The target is bacterial N-acetylglutamate synthase.

Target sequence: MKINLNNKRFTSISNTNNAEVSSATIFRYYQKQNVVWASYNGGQIVQGHLIGKIVNDHLEFVYHHINLNNEIMTGECKSYPEITIGGKILLKEFWKWTCKDHSSGESTLLEM

Starting minibinder: MSIREELREFLYDVIEVAVAEGQTLEQVLQIVREILQNYGEPEERFEESKEFVRETYNRFKAQQ

The two are predicted to dock like this:
């Protein structure tokens, strides 16, 4: 599957309890060749950024953001794109915090 | 496509994915409520959307 995330917007529709992103968070993705980056904000997120690369048929990235408690949060993520019946991109994400308790979690993002 | 139509199509996709992940109707209603709130829609819009959500949920549930 060829992945093209350039100029796409996403929100989160499902998260484990330890996530800080939500359906109020909007992600704005960009891509050039196999390099991917995005910014995100909304909900508990004041401002966040991620950068990564396409590895085979999935995305691997690091992320960081400032939350409403003025904390710098960091993590790593593997993101697996799928195409919905309606032709939208769904990102199944498996991440872990590299700060605080170093816990892991999962999120599902859907193209807006 | 109008903004309203795009939101309805987005909600349709949201419900499909949530059902596939095993979420209950109550959980899906809450997700839709939050999405509508984040888009600045009044609570009346959520009330008007409940029938659509329930019907769409049941359609996807029946496909499992």
């Amino acid at each position: 599957m060829k992945i093209n995330l350039n100029n796409k917007r996403f929100t989160s529709i499902s998260n484990t309890n330890n996530a800080e992103v939500s359906s109020a968070t909007i992600f704005r993705y960009y891509q050039k060749q196999n390099v991917v980056w995005a910014s995100y904000n909304g909900g508990q997120i004041v401002q966040g950024h991620l950068i990564g690369k396409i590895v085979n048929d999935h995305l691997e990235f690091v992320y960081h953001h400032i939350n409403l408690n003025n904390e710098i949060m960091t993590g790593e993520c593997k993101s697996y794109p799928e195409i919905t019946i309606g032709g939208k991109i769904l990102l199944k994400e498996f991440w872990k915090w590299t700060c605080k308790d170093h816990s892991s979690g999962e999120s599902t993002l859907l193209e807006m | 496509m109008s903004i309203r139509e795009e939101l309805r199509e987005f909600l349709y996709d949201v419900i499909e994915v949530a059902v596939a992940e095993g979420q209950t109707l109550e959980q899906v209603l809450q997700i839709v409520r939050e999405i509508l709130q984040n888009y600045g829609e009044p609570e009346e819009r959520f009330e008007e959307s409940k029938e659509f959500v329930r019907e769409t949920y049941n359609r996807f549930k029946a496909q499992q």

All the structures and binding effects that follow come from computation, not measurement.

Does E21Y/E34R/N38H help or hurt binding? It is predicted to hurt badly. In the starting binder, Glu21 on helix 1 forms a salt bridge with the target's Lys92 and hydrogen bonds with its Ser14 and Thr108. On helix 2, Asn38 hydrogen bonds to the target's Ser23, which Glu34 only brushes. The variant cannot be placed reliably on the target. Losing those polar pairings is a plausible cause, but the three substitutions cannot be judged separately.

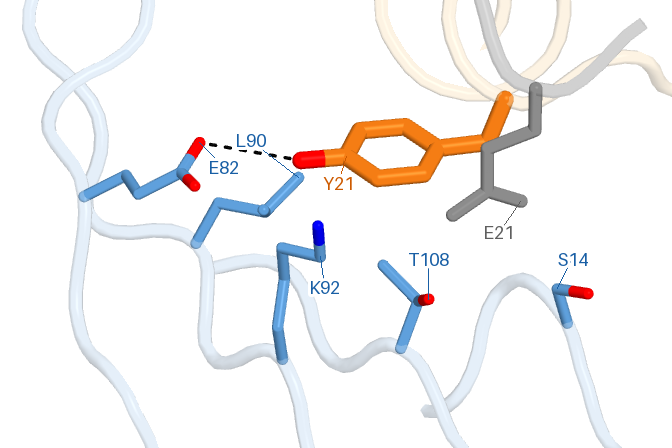
E21Y, with the old side chain in gray, the new one in orange, and target residues including Ser14, Lys92 and Thr108 in blue. The close-ups each come from a single predicted structure, whose polar contacts are dashed; a bond that most other predictions lack is treated as absent in the text.

True or false: would M1Q outperform the starting design? False, the two are predicted to tie. The binder's first residue lies in a loop and makes no lasting contact with the target as either methionine or glutamine.

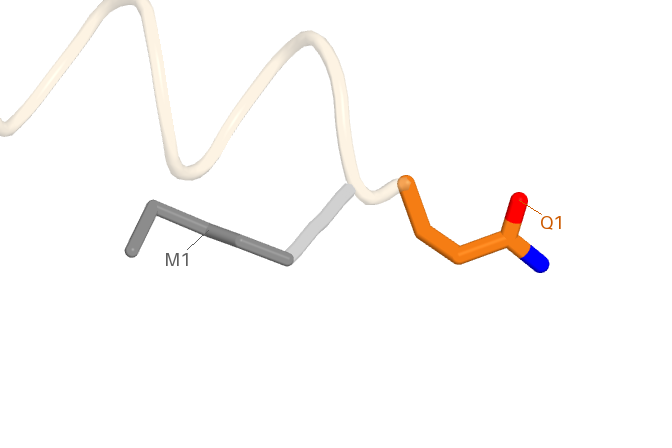
M1Q, with the old binder laid onto the new pose and no target residue near enough to draw.

Is D13L a gain, a loss or neutral for binding? A predicted gain. Asp13, on the binder's first helix, only grazes the target's Lys88 and Leu110, whereas leucine settles against both and against Thr84. Despite the nearby lysine, this patch seems to prefer a nonpolar partner, perhaps because much of a lysine side chain is hydrocarbon. Elsewhere, the binder's Ile31 gains contact with target Ser23, while its Phe10 loses target Thr11. This variant becomes the best design so far.

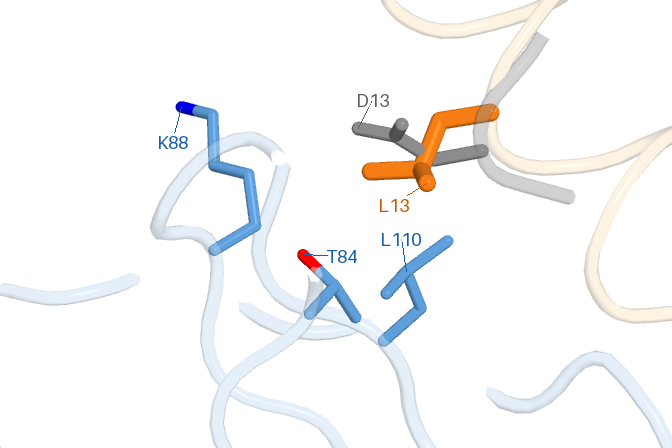
D13L beside the target's Thr84, Lys88 and Leu110.

Is V14M/E21F/Q23I worth adding? Probably not, as binding is predicted to fall steeply. Beforehand, the binder's Val14 rests on the target's Ile13, its Gln23 hydrogen bonds to that residue's backbone, and its Glu21 pairs with target Lys92. Afterwards, no dependable bound arrangement emerges. Lost polar bonds or added bulk could each be responsible.

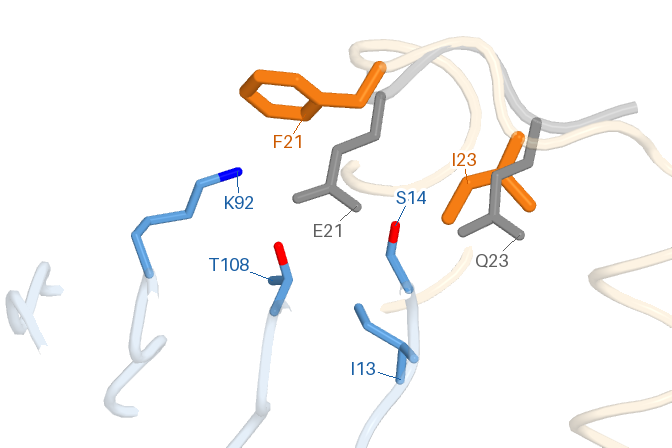
E21F/Q23I laid onto the earlier design's pose, with target Ile13, Ser14, Lys92 and Thr108.

How would you characterise the impact of F10Y/Q23K/I31V on the bound state? The modelled complex is greatly stabilised. On the binder's first helix, Tyr10 keeps phenylalanine's contacts with the target's Leu110, Glu111 and Met112, and adds a hydrogen bond to the Glu111 backbone. In the binder's loop, Lys23 leans on target Ser14, where glutamine bonded to the backbone of target Ile13. On helix 2, the smaller Val31 keeps target Ser23 but loses Ile13. The binder's Glu21 also gives up its hydrogen bond to Ser14.

The tyrosine's new bond is an attractive explanation, though this variant alone cannot establish it. All three substitutions are carried forward, with D13L, in the best design so far.

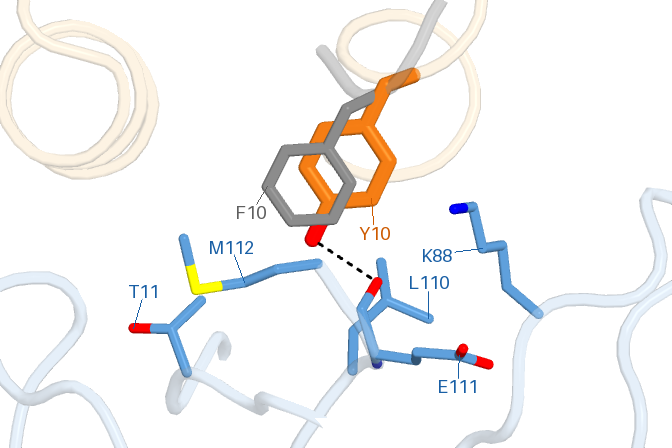
F10Y among target residues including Leu110, Glu111 and Met112.

Does E5K/A20G/E47Q hurt or help? Neither, by the prediction. Binder positions 5 and 20 on helix 1 and position 47 on helix 3 have no persistent partner on the target before or after, which probably explains why even a charge reversal goes unnoticed.

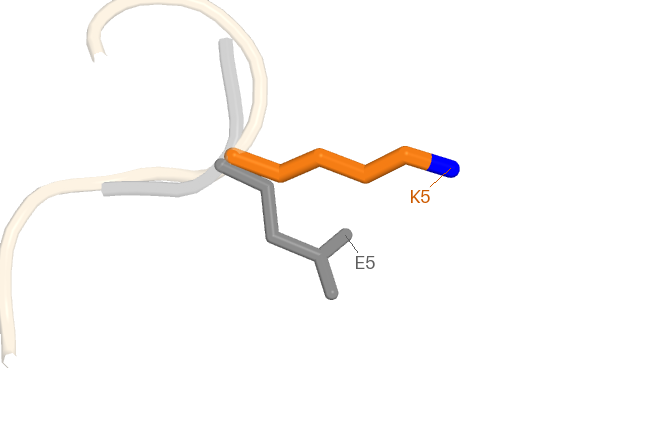
E5K, with no target residue close enough to show.

Is it true that A20G alone would beat the best design so far? No, a tie is expected. Neither residue engages the target, and although glycine tends to loosen a helix, no clear cost appears here. The binder keeps Ala20.

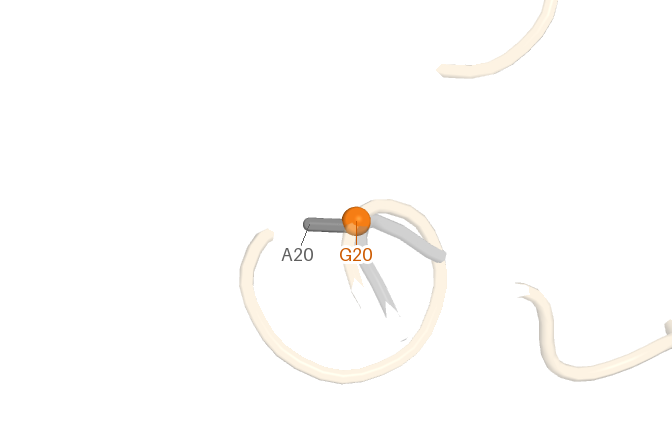
A20G, with no target residue within drawing range.

Would you label E21A/I35L/N38E a gain, a loss or neutral? A large predicted loss. Alanine removes the binder's charged partner for target Lys92. On helix 2, leucine reshapes the side chain lying against target Thr11, and glutamate replaces Asn38, which touches target Ile26 and hydrogen bonds to the backbone of target Ser23. The variant has no trustworthy bound structure, and any of these disturbances could contribute.

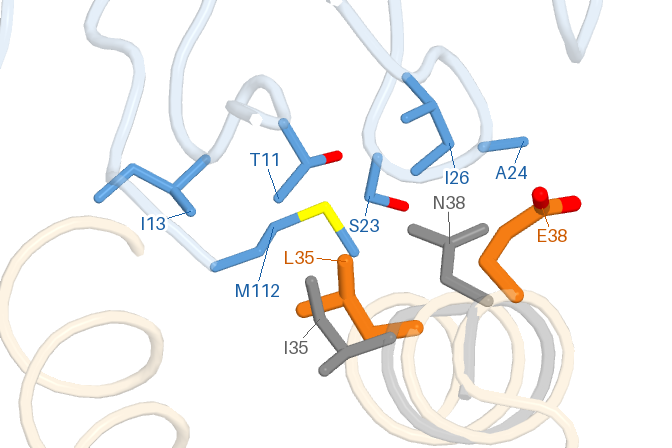
I35L/N38E with target residues including Thr11, Ser23 and Ile26.

What about E21Q by itself, is that worth making? Probably not, since a sharp drop in binding is predicted. Glutamine is nearly the same size as glutamate and still touches the target's Ser14, but the salt bridge to its Lys92 and the hydrogen bond to its Thr108 both disappear. With shape so little changed, the likely lesson is that this site depends on the negatively charged carboxylate.

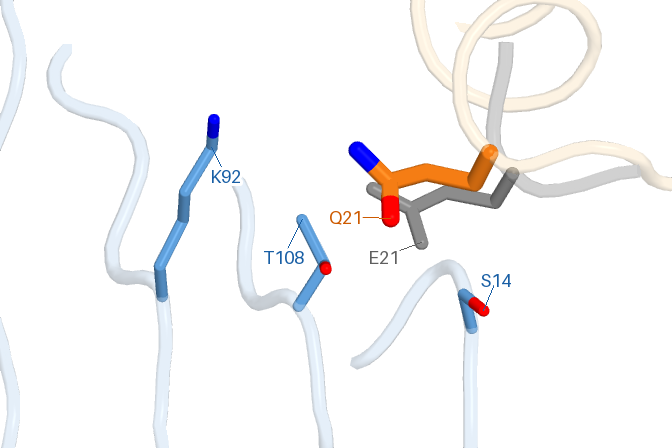
E21Q with the target's Ser14, Lys92 and Thr108.

What does E5K/E16Q/E55D do to the bound state? It leaves the computed stability about the same. These binder positions, on helices 1 and 3, make no sustained contact with the target in either form. Compare E16Q with E21Q: the same chemical change seems to matter when the charge has a partner across the interface.

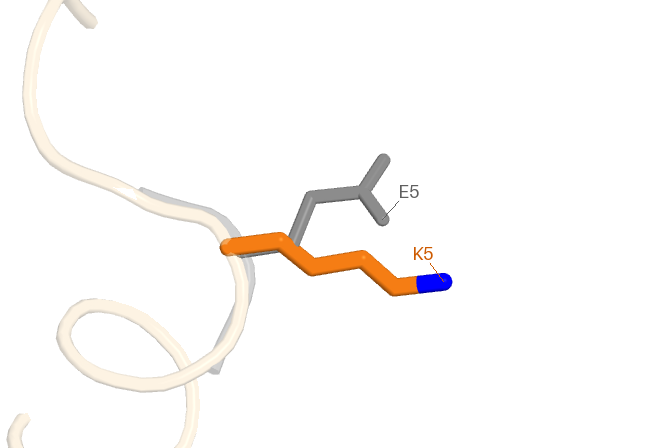
E5K, with no target residue nearby to draw.

Does V17I help binding or hurt it? Neither, as modelled. Val17 on the binder's first helix already nestles against the target's Ile13 and Leu90, and isoleucine also reaches its Leu110. The binder's Tyr10 picks up target Lys88, and its Glu21 trades packing against target Ser14 for a hydrogen bond, but its Ile35 loses target Thr11. These shifts may cancel out, and Val17 stays.

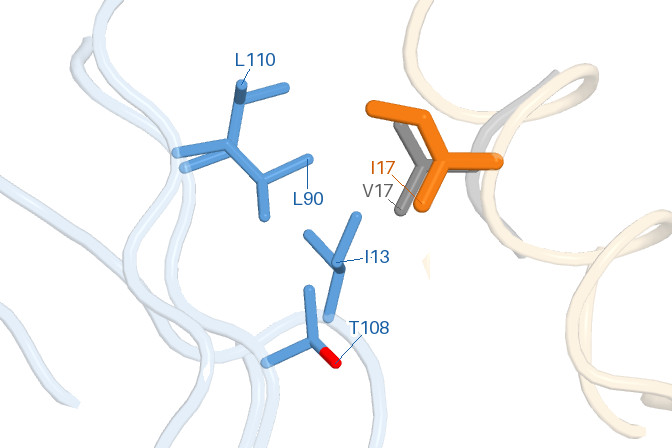
V17I with the target's Ile13, Leu90, Thr108 and Leu110.

True or false: would Y10M outperform the best design so far? False, it is predicted to underperform by a wide margin. The binder's Tyr10 lies across the target's Leu110, Glu111 and Met112 and bonds to the backbone there. With methionine, no convincing placement is found. A flexible nonpolar chain apparently cannot stand in for the flat ring and its hydroxyl.

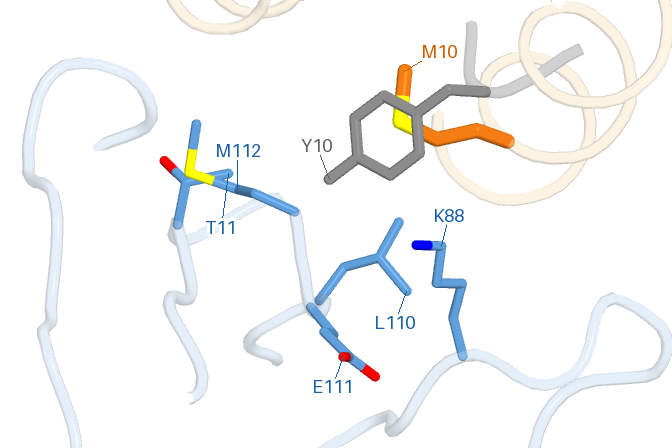
Y10M with target residues including Leu110, Glu111 and Met112.

Gain, loss or neutral: where does I3L/K23Q/V31I fall? The prediction is neutral. Binder position 3, in a loop, has no regular target contact either way. The other substitutions restore Gln23, with its bond to the target's Ile13 backbone, and Ile31, which touches target Ile13 as well as Ser23. Since undoing both costs so little, F10Y probably supplies the large gain seen with F10Y/Q23K/I31V, provided I3L is as inert as it looks. The best design so far retains Lys23 and Val31.

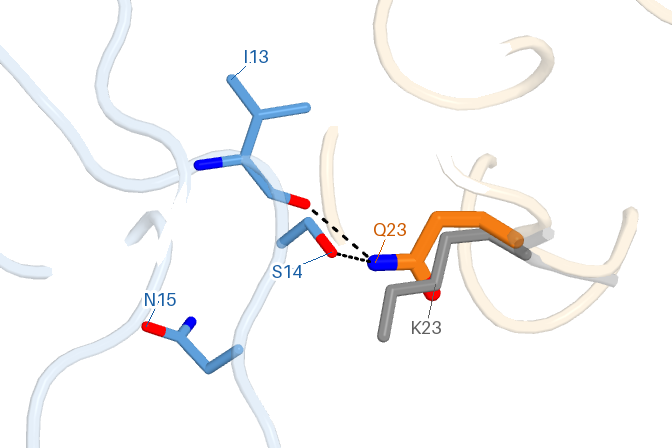
K23Q beside the target's Ile13, Ser14 and Asn15.

Would I35F be worth it? Probably not, for binding is expected to weaken greatly. Ile35 on the binder's second helix sits against the target's Thr11, and the phenylalanine variant cannot be positioned with any certainty. The ring may be too bulky for the space, though there are no reliable new contacts to confirm that.

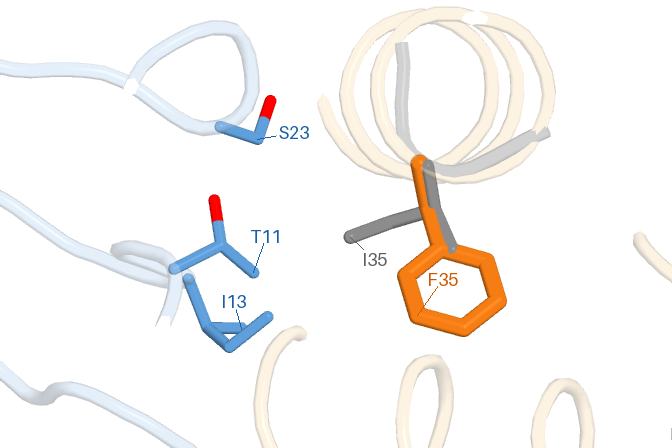
I35F laid onto the earlier design's pose, with target Thr11, Ile13 and Ser23.

How does N38Y affect the bound state? Its predicted stability is essentially unaltered. The binder loses asparagine's bond to the target's Ser23 backbone, but tyrosine keeps contact with target Ile26, reaches Met112 and Arg9, and hydrogen bonds to that arginine. The binder's Glu34 also gains a bond to the backbone of target Ala24. One set of interactions appears to compensate for the other, and Asn38 is kept.

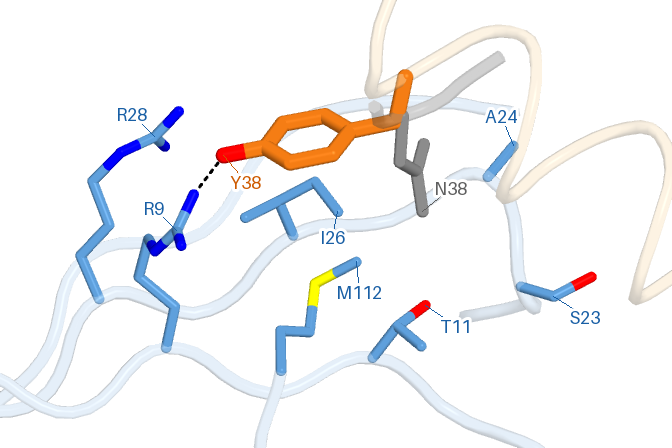
N38Y with target residues including Arg9, Ser23, Ile26 and Met112.

Does E21F/K23S/Y39M hurt or help? It is predicted to hurt. The binder's Phe21 lies against the target's Lys92 and Thr108 but cannot make glutamate's salt bridge or hydrogen bond. Its Ser23 only skims target Ile13 and Ser14, where lysine rested on Ser14, and Met39 on helix 2 loses tyrosine's contact with target Met112. Each could contribute. The contacts do not explain why this loss is milder than that of E21Q alone.

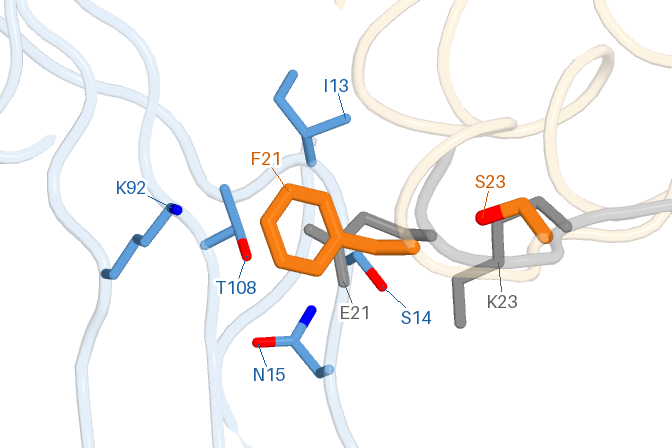
E21F/K23S with target residues including Ile13, Ser14, Lys92 and Thr108.

The best design overall carries F10Y/D13L/Q23K/I31V. It is predicted to bind far better than the starting design, with a confidently modelled interface.

Final sequence: MSIREELREYLYLVIEVAVAEGKTLEQVLQVVREILQNYGEPEERFEESKEFVRETYNRFKAQQ

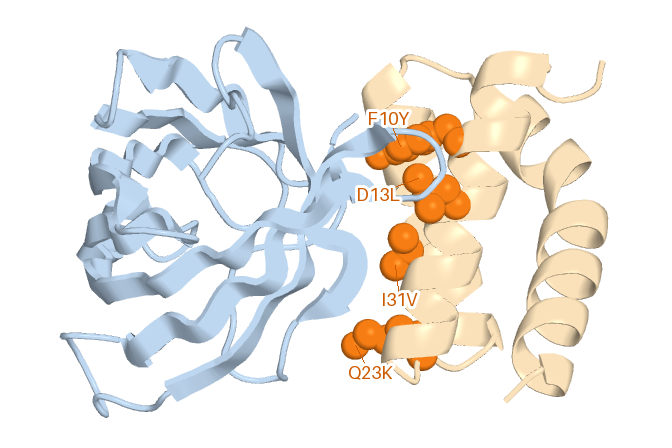
The whole final complex, with the target in pale blue, the binder in pale orange and side chains that differ from the start as orange spheres.

So what does this target want from a binder? The predictions favor a first helix that lays nonpolar side chains along the target's strands, with a polar anchor at either end. One anchor is Tyr10, whose ring covers the target's Leu110 to Met112 while its hydroxyl can bond to the Glu111 backbone. The other is a negatively charged Glu21, facing target Lys92 and Thr108. Between them, leucine is favored over aspartate at binder position 13, and Val14 and Val17 cover target Ile13, with isoleucine about equally acceptable at 17.

On the binder's second helix, the favored design has Ile35 against target Thr11, Tyr39 against target Met112, and Val31, Glu34 and Asn38 around target Ser23. Position 38 also accepts tyrosine, which finds a different hydrogen bond partner. The predictions argue against removing the charge at binder position 21, exchanging the ring at 10 for methionine, or putting phenylalanine at 35, and they show no benefit from the substitutions tried away from the interface.